Mutating a minibinder against a DUF3168 protein

The target is a DUF3168 domain-containing protein from Methanobrevibacter sp.

Target sequence: MNLKKYYRDLLKGNSELVSLLGSTDKIVASYPNEVTTFPLVIYEDTNSSDVAFSDNLPEGTSATVRIHIFSKLVKNYAKVEDIAEVVHSVFRLDHWAMTGNNDTPDTEDNIRHRVLDFKREFYSL

Starting binder sequence: HNLNEYELSPEAESALIMIFMAKQRVRELKARASGEDRDRYEELEHRLSSAQRRIIRTGDVKGAFLAFLSQ

The two are predicted to dock like this:
């Protein structure tokens, strides 16, 4: 399974998220090759591993994904809280469990960064 | 002398994004480390925070990067 394409398509296919960010170009893979600006959603590969073994063969896959959300606490920028709520809804409706929801420690500026972690198990039927 | 934060250049915003992501990774490494390794990660986190503040204050990505490397 191509998990990177899977959650890229999941995020870019949500019109509410795209509307908050202003463009699908604001949803990018980790380590982007192009100059990017706020607001922004970055999806980061984490891990996948085999689960639910039968006869020493795996029956499914456990996957995790990390979503970085960046914005500014400035008029006309989407708030990270609003973006995070939509991202959470996107993944929850696709049967992912949120396993982390953290703000970056306090900064002395108007830049805001939130990190969401999600986990799901996929099984062959 | 201070830059208007919401008018940082796209280059500066991209550098800040990379610094924030690096700091998250360094914090995770620090949480699993002990002794001298933990001290090294804490120092790296402080250096990244210094680069962040310099970019926000000045908009000078090249200068912040050069200062980071010289530490």
């Amino acid at each position: 399974m191509n998990l990177k394409k899977y959650y890229r398509d999941l995020l870019k296919g949500n019109s509410e998220l795209v509307s908050l960010l202003g463009s699908t170009d604001k949803i990018v893979a980790s380590y982007p090759n192009e100059v990017t600006t706020f607001p922004l959603v970055i999806y980061e590969d984490t891990n996948s591993s085999d689960v639910a073994f039968s006869d020493n063969l795996p029956e499914g896959t456990s996957a995790t994904v990390r979503i970085h959300i960046f914005s500014k606490l400035v008029k006309n920028y989407a708030k990270v809280e609003d973006i995070a709520e939509v991202v959470h809804s996107v993944f929850r409706l696709d049967h992912w469990a949120m396993t982390g929801n953290n703000d970056t420690p306090d900064t002395e500026d108007n830049i805001r960064h939130r990190v969401l972690d999600f986990k799901r198990e996929f099984y062959s039927l | 002398h201070n830059l208007n934060e919401y008018e940082l250049s796209p280059e500066a915003e991209s550098a800040l994004i990379m610094i924030f992501m690096a700091k998250q990774r360094v914090r995770e490494l620090k949480a699993r480390a002990s002794g001298e390794d933990r001290d090294r990660y804490e120092e790296l986190e402080h250096r990244l925070s210094s680069a962040q503040r310099r970019i926000i204050r000045t908009g000078d990505v090249k200068g912040a990067f050069l200062a980071f490397l010289s530490q």

Every structure here is computer-generated, and every effect on binding is predicted by scoring those structures, not measured.

1. What does S14Y+R27Y do to the starting binder? The predicted effect is neutral. In the binder's first helix, Tyr14 trades the serine's hydrogen bond to the backbone of target Thr36 for one to that of Pro32, and lies against target Pro32, Glu34 and Val35. Binder Arg27 has only glancing contacts to lose. The starting design remains the parent sequence.

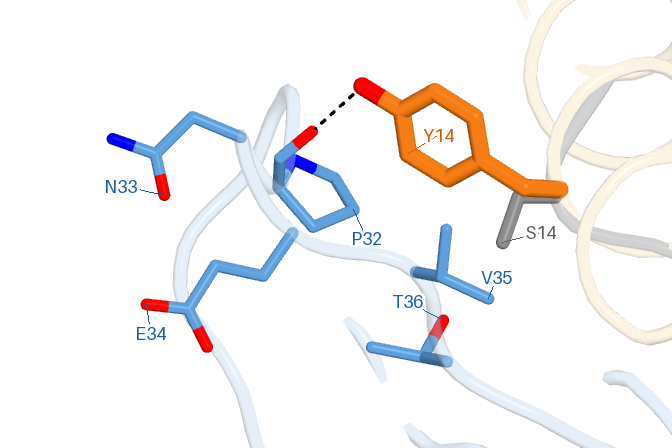
S14Y beside target Pro32 to Thr36, with the old side chain gray, the new one orange and target residues blue. Dashes in these pictures mark polar contacts in a single prediction; the discussion ignores those that don't recur across predictions.

2. How does E13K+E28S fare? This mutant is expected to be a weaker binder and is dropped. Binder Glu13 and Glu28 form salt bridges with target Lys72 and Arg66, respectively. Both bridges disappear, and the binder docks differently, with its Lys13 paired to target Asp45. The two acids may help set the first helix's orientation.

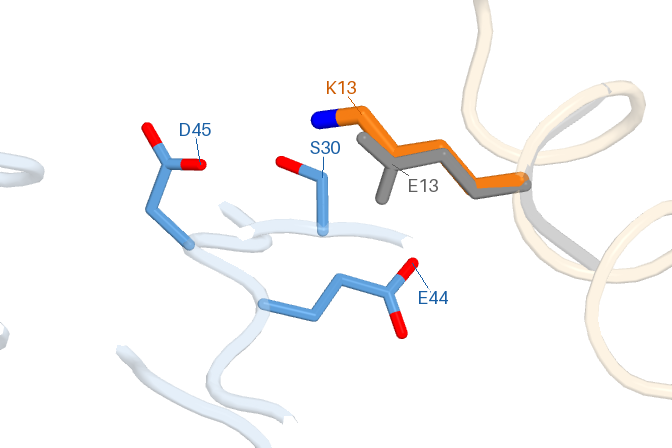
E13K near target Ser30, Glu44 and Asp45, with the old binder laid onto the new pose.

3. Does E5A make a difference? By the score, hardly any, so the parent sequence stays. Glu5, in the binder's opening loop, has no lasting contact with the target, and alanine only grazes target Asn110.

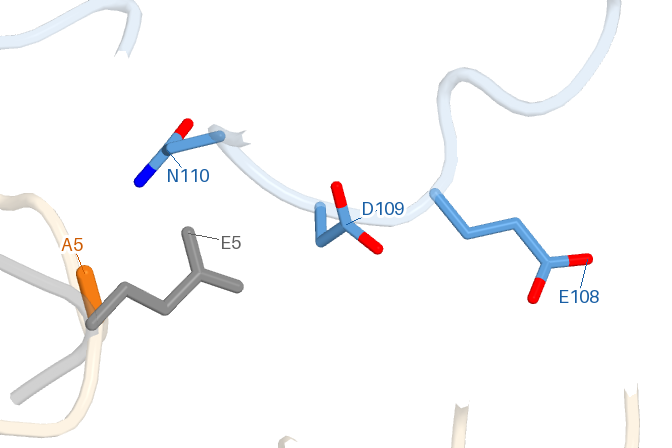
E5A beside target Glu108, Asp109 and Asn110.

4. What follows from P10K+I17S+R25H? It is predicted to weaken binding greatly and is discarded. In the parent sequence, Pro10 rests on target Thr37, Ile17 meets target Phe38, Leu40 and Phe70, and Arg25 has no stable partner. The mutant cannot be placed reliably, so its contacts are unknown. A small polar serine would probably cover that hydrophobic patch poorly, but its effect is not isolated.

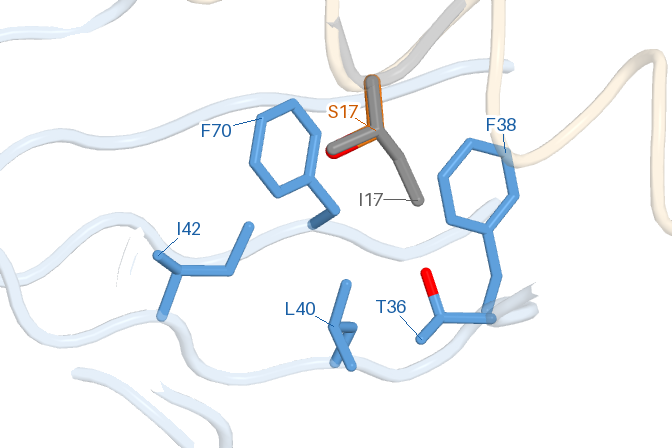
I17S laid onto the earlier design's pose, near target Phe38, Leu40, Ile42 and Phe70.

5. How does S14V+M21F+E28D compare? It is inferior by the score and is not kept. Its docking is too uncertain to assign new contacts. Valine lacks the hydroxyl of binder Ser14, and a rigid phenylalanine might fit less well where the flexible Met21 lies against target Ser30, Ile42, His68 and Phe70. Binder position 28 retains its charge.

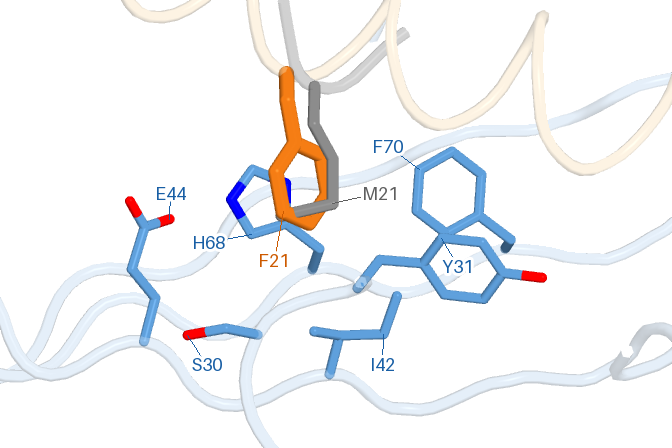
M21F among target Ser30, Ile42, His68 and Phe70.

6. What happens with E5L+E13D? The predicted effect is positive, and this mutant becomes the parent sequence. Binder Asp13 keeps the salt bridge to target Lys72 and the packing against Thr37 and Phe38, though it loses a hydrogen bond to the Phe38 backbone. Binder Leu5 finds no consistent partner in this model. These contacts do not explain the gain, and neither mutation can be credited alone.

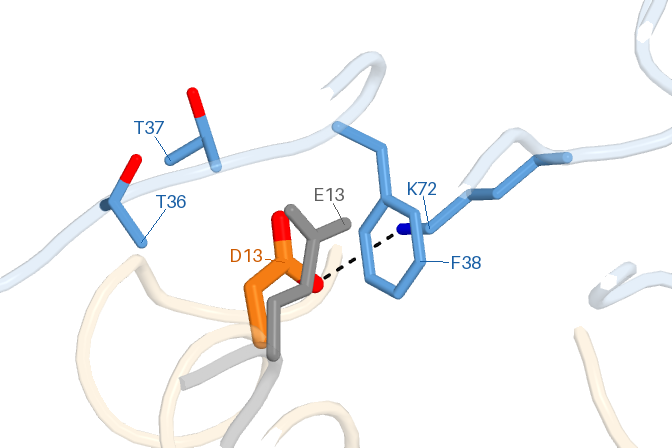
E13D beside target Thr36, Thr37, Phe38 and Lys72.

7. And D13T on its own? It is predicted to weaken binding, so Asp13 stays. Threonine still touches target Phe38 but gives up Thr37 and the salt bridge to Lys72. Other contacts rearrange, and binder Ser14 loses its hydrogen bond to target Thr36. The negative charge seems to matter at this position.

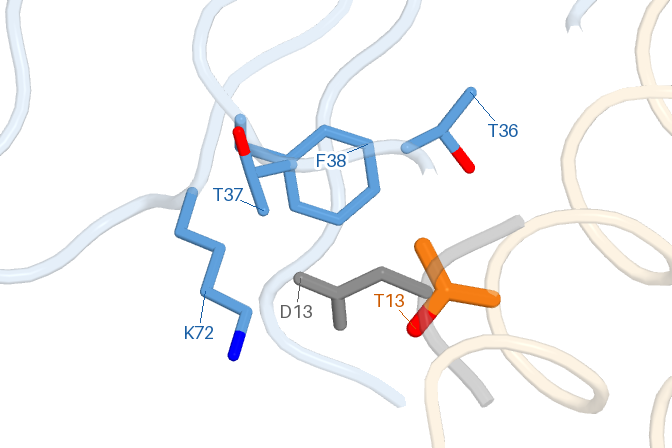
D13T beside target Thr36, Thr37, Phe38 and Lys72.

8. Where does I17W+F20R+E28S lead? This mutant is expected to be a much weaker binder and is set aside. Binder Trp17 hydrogen-bonds to target Thr36, while Arg20 bonds to target Thr107 and pairs with Asp109. However, position 20 no longer packs against target Ile111 and His113, and the bridge to target Arg66 is gone. Binder Gln24, Gln52 and Ile56 also lose contacts. The new polar bonds apparently cannot offset the combined losses.

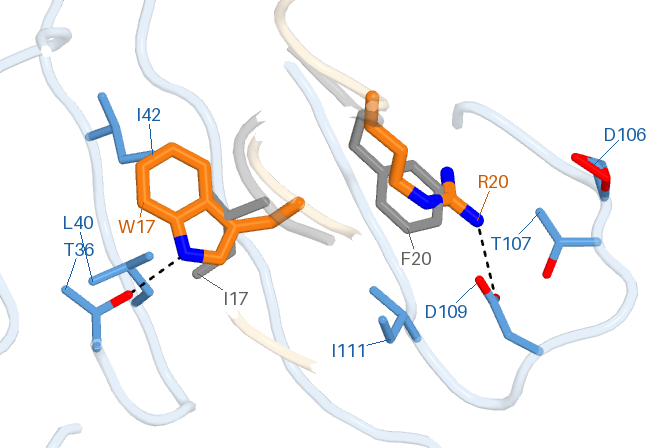
F20R and I17W with target Thr36, Leu40, Ile42, Thr107, Asp109 and Ile111.

9. What is the effect of Y6E? It is predicted to strengthen binding and joins the parent sequence. Tyr6, in the binder's loop, has no persistent contact by this stage, whereas Glu6 lies against target Val74. Binder Ser14 also gains a backbone-to-backbone hydrogen bond with target Thr36, and Ile17 reaches target Thr37. With no new salt bridge, the benefit may come from better seating of the loop and helix.

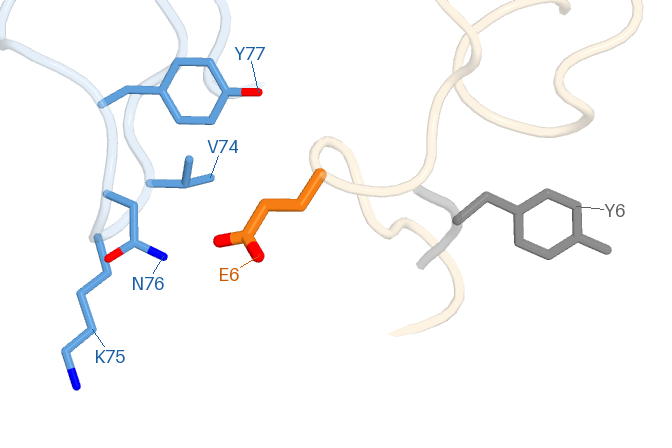
Y6E near target Val74 to Tyr77, with the old binder laid onto the new pose.

10. How does L5M+E28R turn out? The predicted effect is strongly negative, and neither mutation is kept. Binder Leu5 by now makes a backbone hydrogen bond to target Lys72 and nestles against Lys72, Val74, Asn110 and Ile111. Methionine preserves all but the Val74 contact. The likelier cause is binder Arg28, which replaces a salt bridge to target Arg66 with two positive charges close together.

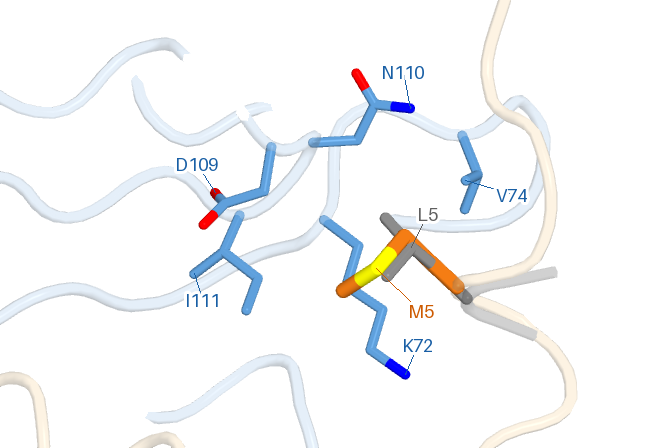
L5M among target Lys72, Val74, Asn110 and Ile111.

11. What about E28D alone? It is about level with the parent sequence by the score and is not adopted. The shorter acid still pairs with target Arg66, and binder Gln24 adds a contact with target His68. Charge appears to count for more than length here.

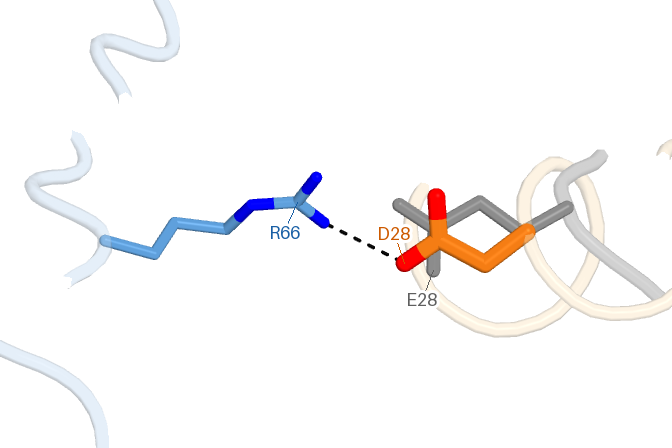
E28D beside target Arg66.

12. What comes of F20G+Q52K+K62E? The mutant is superior by the score and becomes the parent sequence. Binder Phe20 covers target Phe70, Asp106, Ile111 and His113, whereas glycine merely brushes Phe70 and His113. In the binder's second helix, Lys52 replaces a hydrogen bond to target Asp109 with salt bridges to Asp106 and Asp109, and meets target Ile111 as binder Ile56 leaves it. Position 62, in the third helix, has no steady partner before or after. Matching the acidic target loop plausibly outweighs the lost ring, though no mutant separates the three changes.

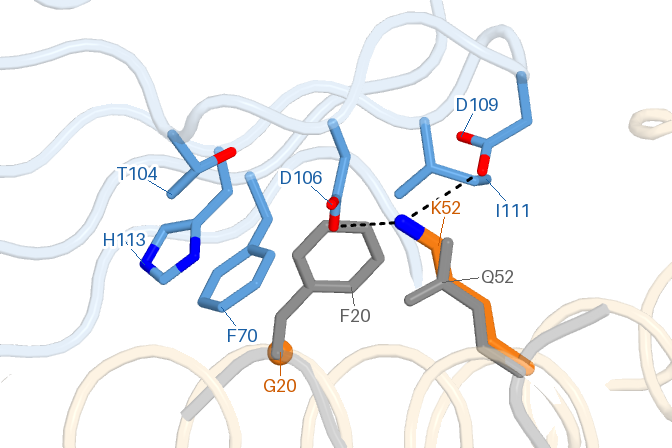
F20G and Q52K with target Phe70, Asp106, Asp109, Ile111 and His113.

13. How does the binder respond to D13K+R27H? The pair is predicted to weaken binding sharply and is rejected. Binder Lys13 loses the salt bridge to target Lys72 and lies against Val35 instead. His27 gives up the arginine's packing with target Pro105 and its bridge to Asp106. The binder shifts, and its Glu6 takes over the pairing with target Lys72. Breaking charge pairs at both ends of the helix probably accounts for the result.

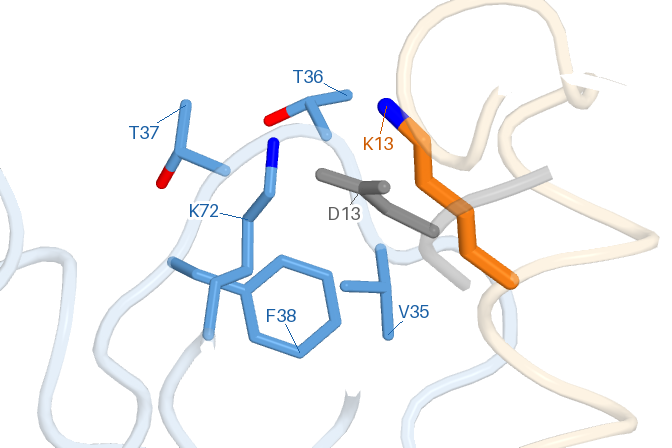
D13K near target Val35 to Phe38 and Lys72.

14. Does L16I+I55V change the prediction? Binding is expected to stay about the same, and the parent sequence stands. Binder Ile16 keeps the leucine's contact with target Phe38 and adds Ile111, to no evident benefit. Neither residue at binder position 55 engages the target consistently.

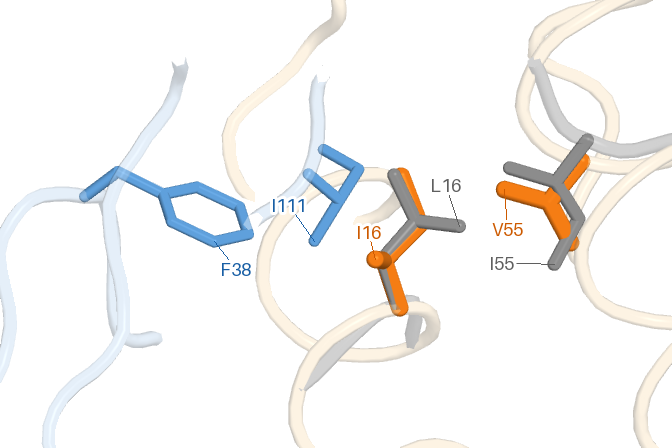
L16I and I55V with target Phe38 and Ile111.

15. What does E28D+E42D bring? The predicted effect is negligible, and neither is carried forward. Binder Asp28 again holds the bridge to target Arg66, while position 42, in the second helix, makes no regular contact with either acid in place.

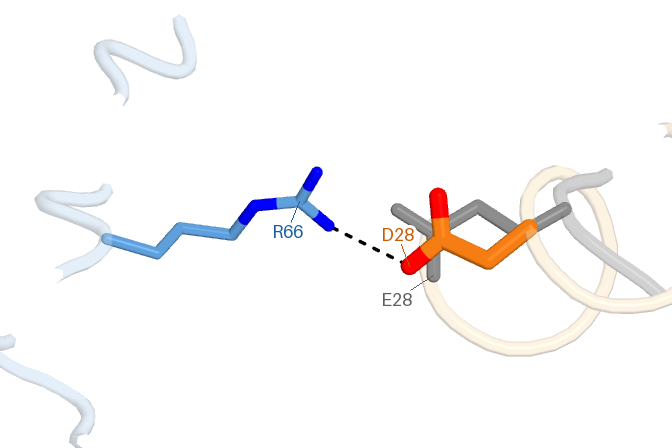
E28D with target Arg66.

16. How does L16I+H46K measure up? It roughly ties with the parent sequence by the score and is passed over. Binder Ile16 again reaches target Ile111, but binder Lys52 loses its contact there. Binder position 46 has no settled partner as histidine or lysine.

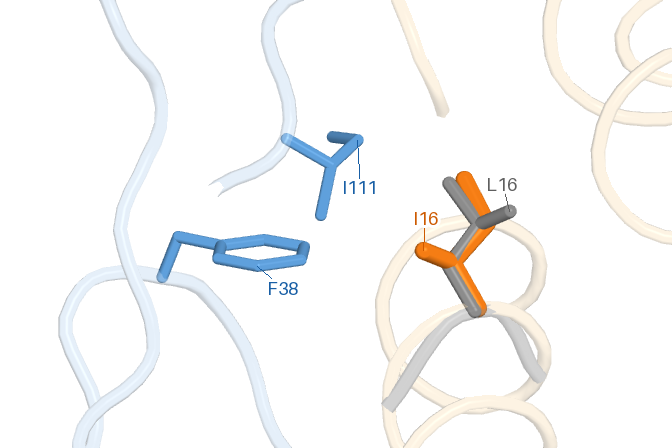
L16I beside target Phe38 and Ile111.

17. And I55V by itself? Predicted binding is essentially unchanged, so Ile55 stays. Valine trims a carbon from a second-helix side chain that has no lasting contact with the target in either form.

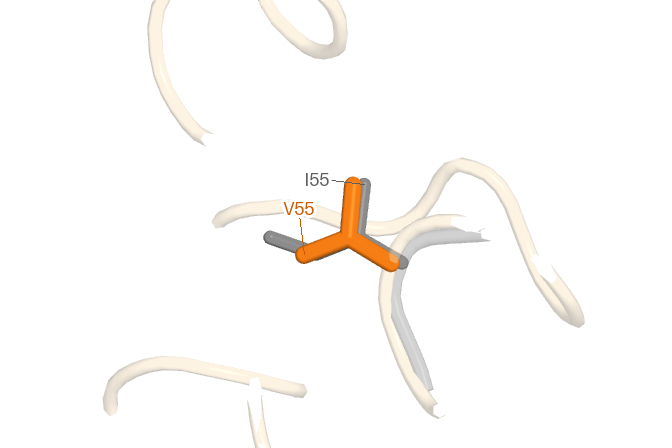
I55V, with no target residue close enough to be drawn.

18. What results from E6Y+M21N? The mutant is far inferior by the score and is dropped. Binder Asn21 hydrogen-bonds to target His68 and still touches Phe70, but loses the methionine's packing against Ile42 and His68. A short polar group probably suits this largely nonpolar surface poorly. Binder Tyr6 contacts target Val74 and Tyr77, yet it reverses an earlier favorable mutation, so both changes may contribute.

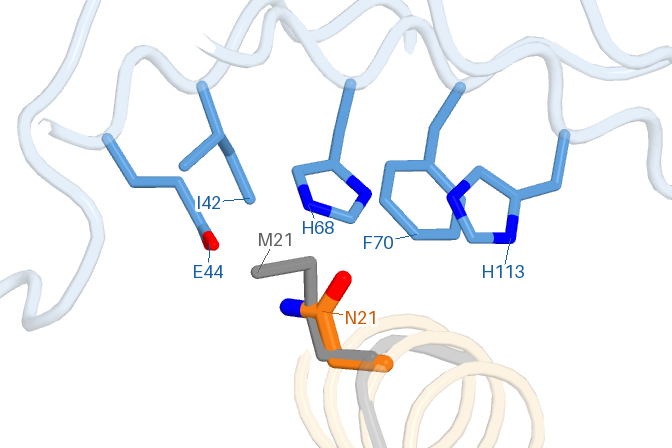
M21N among target Ile42, Glu44, His68, Phe70 and His113.

The best design overall is mutant 12, which carries E5L+Y6E+E13D+F20G+Q52K+K62E and is expected to be a much stronger binder than the starting design. Its interface is modelled with confidence.

Final binder sequence: HNLNLEELSPEADSALIMIGMAKQRVRELKARASGEDRDRYEELEHRLSSAKRRIIRTGDVEGAFLAFLSQ

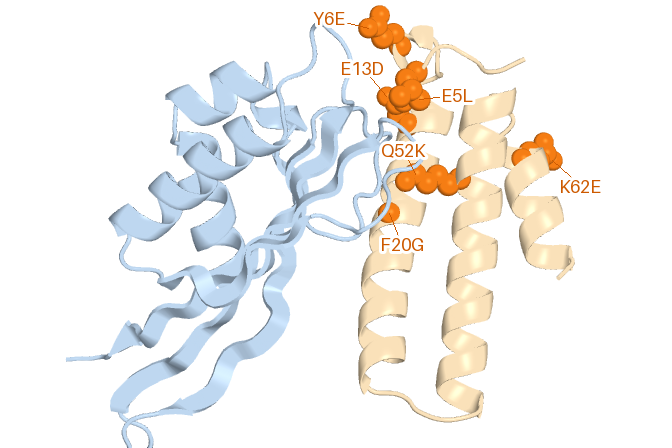
The whole final complex, with the target pale blue, the binder pale orange and side chains that differ from the start as orange spheres.

What, then, does this target want from a binder? The predictions favor a helix with a nonpolar middle flanked by matched charges. Binder Ile17 and Met21 cover the patch formed by target Phe38, Leu40, Ile42, His68 and Phe70. An acid at binder position 13 pairs with target Lys72, and either glutamate or aspartate at 28 pairs with target Arg66. The target's acidic loop is met by positive side chains: binder Lys23, Arg27 and Lys52 all reach Asp106, and Lys52 also reaches Asp109. In the binder's opening loop, glutamate is preferred to tyrosine at position 6, where it joins Leu5 against target Val74. Binder Ser14 adds hydrogen bonds to target Thr36. An aromatic ring at binder position 20 appears dispensable, at least alongside Q52K+K62E.

The predictions argue against removing or reversing the binder's negative charges at 13 and 28, and against small polar residues at 17 and 21, although of these only the loss of the acid at 13 is tested alone. The mutations tried at binder positions 16, 42, 46 and 55 make little predicted difference.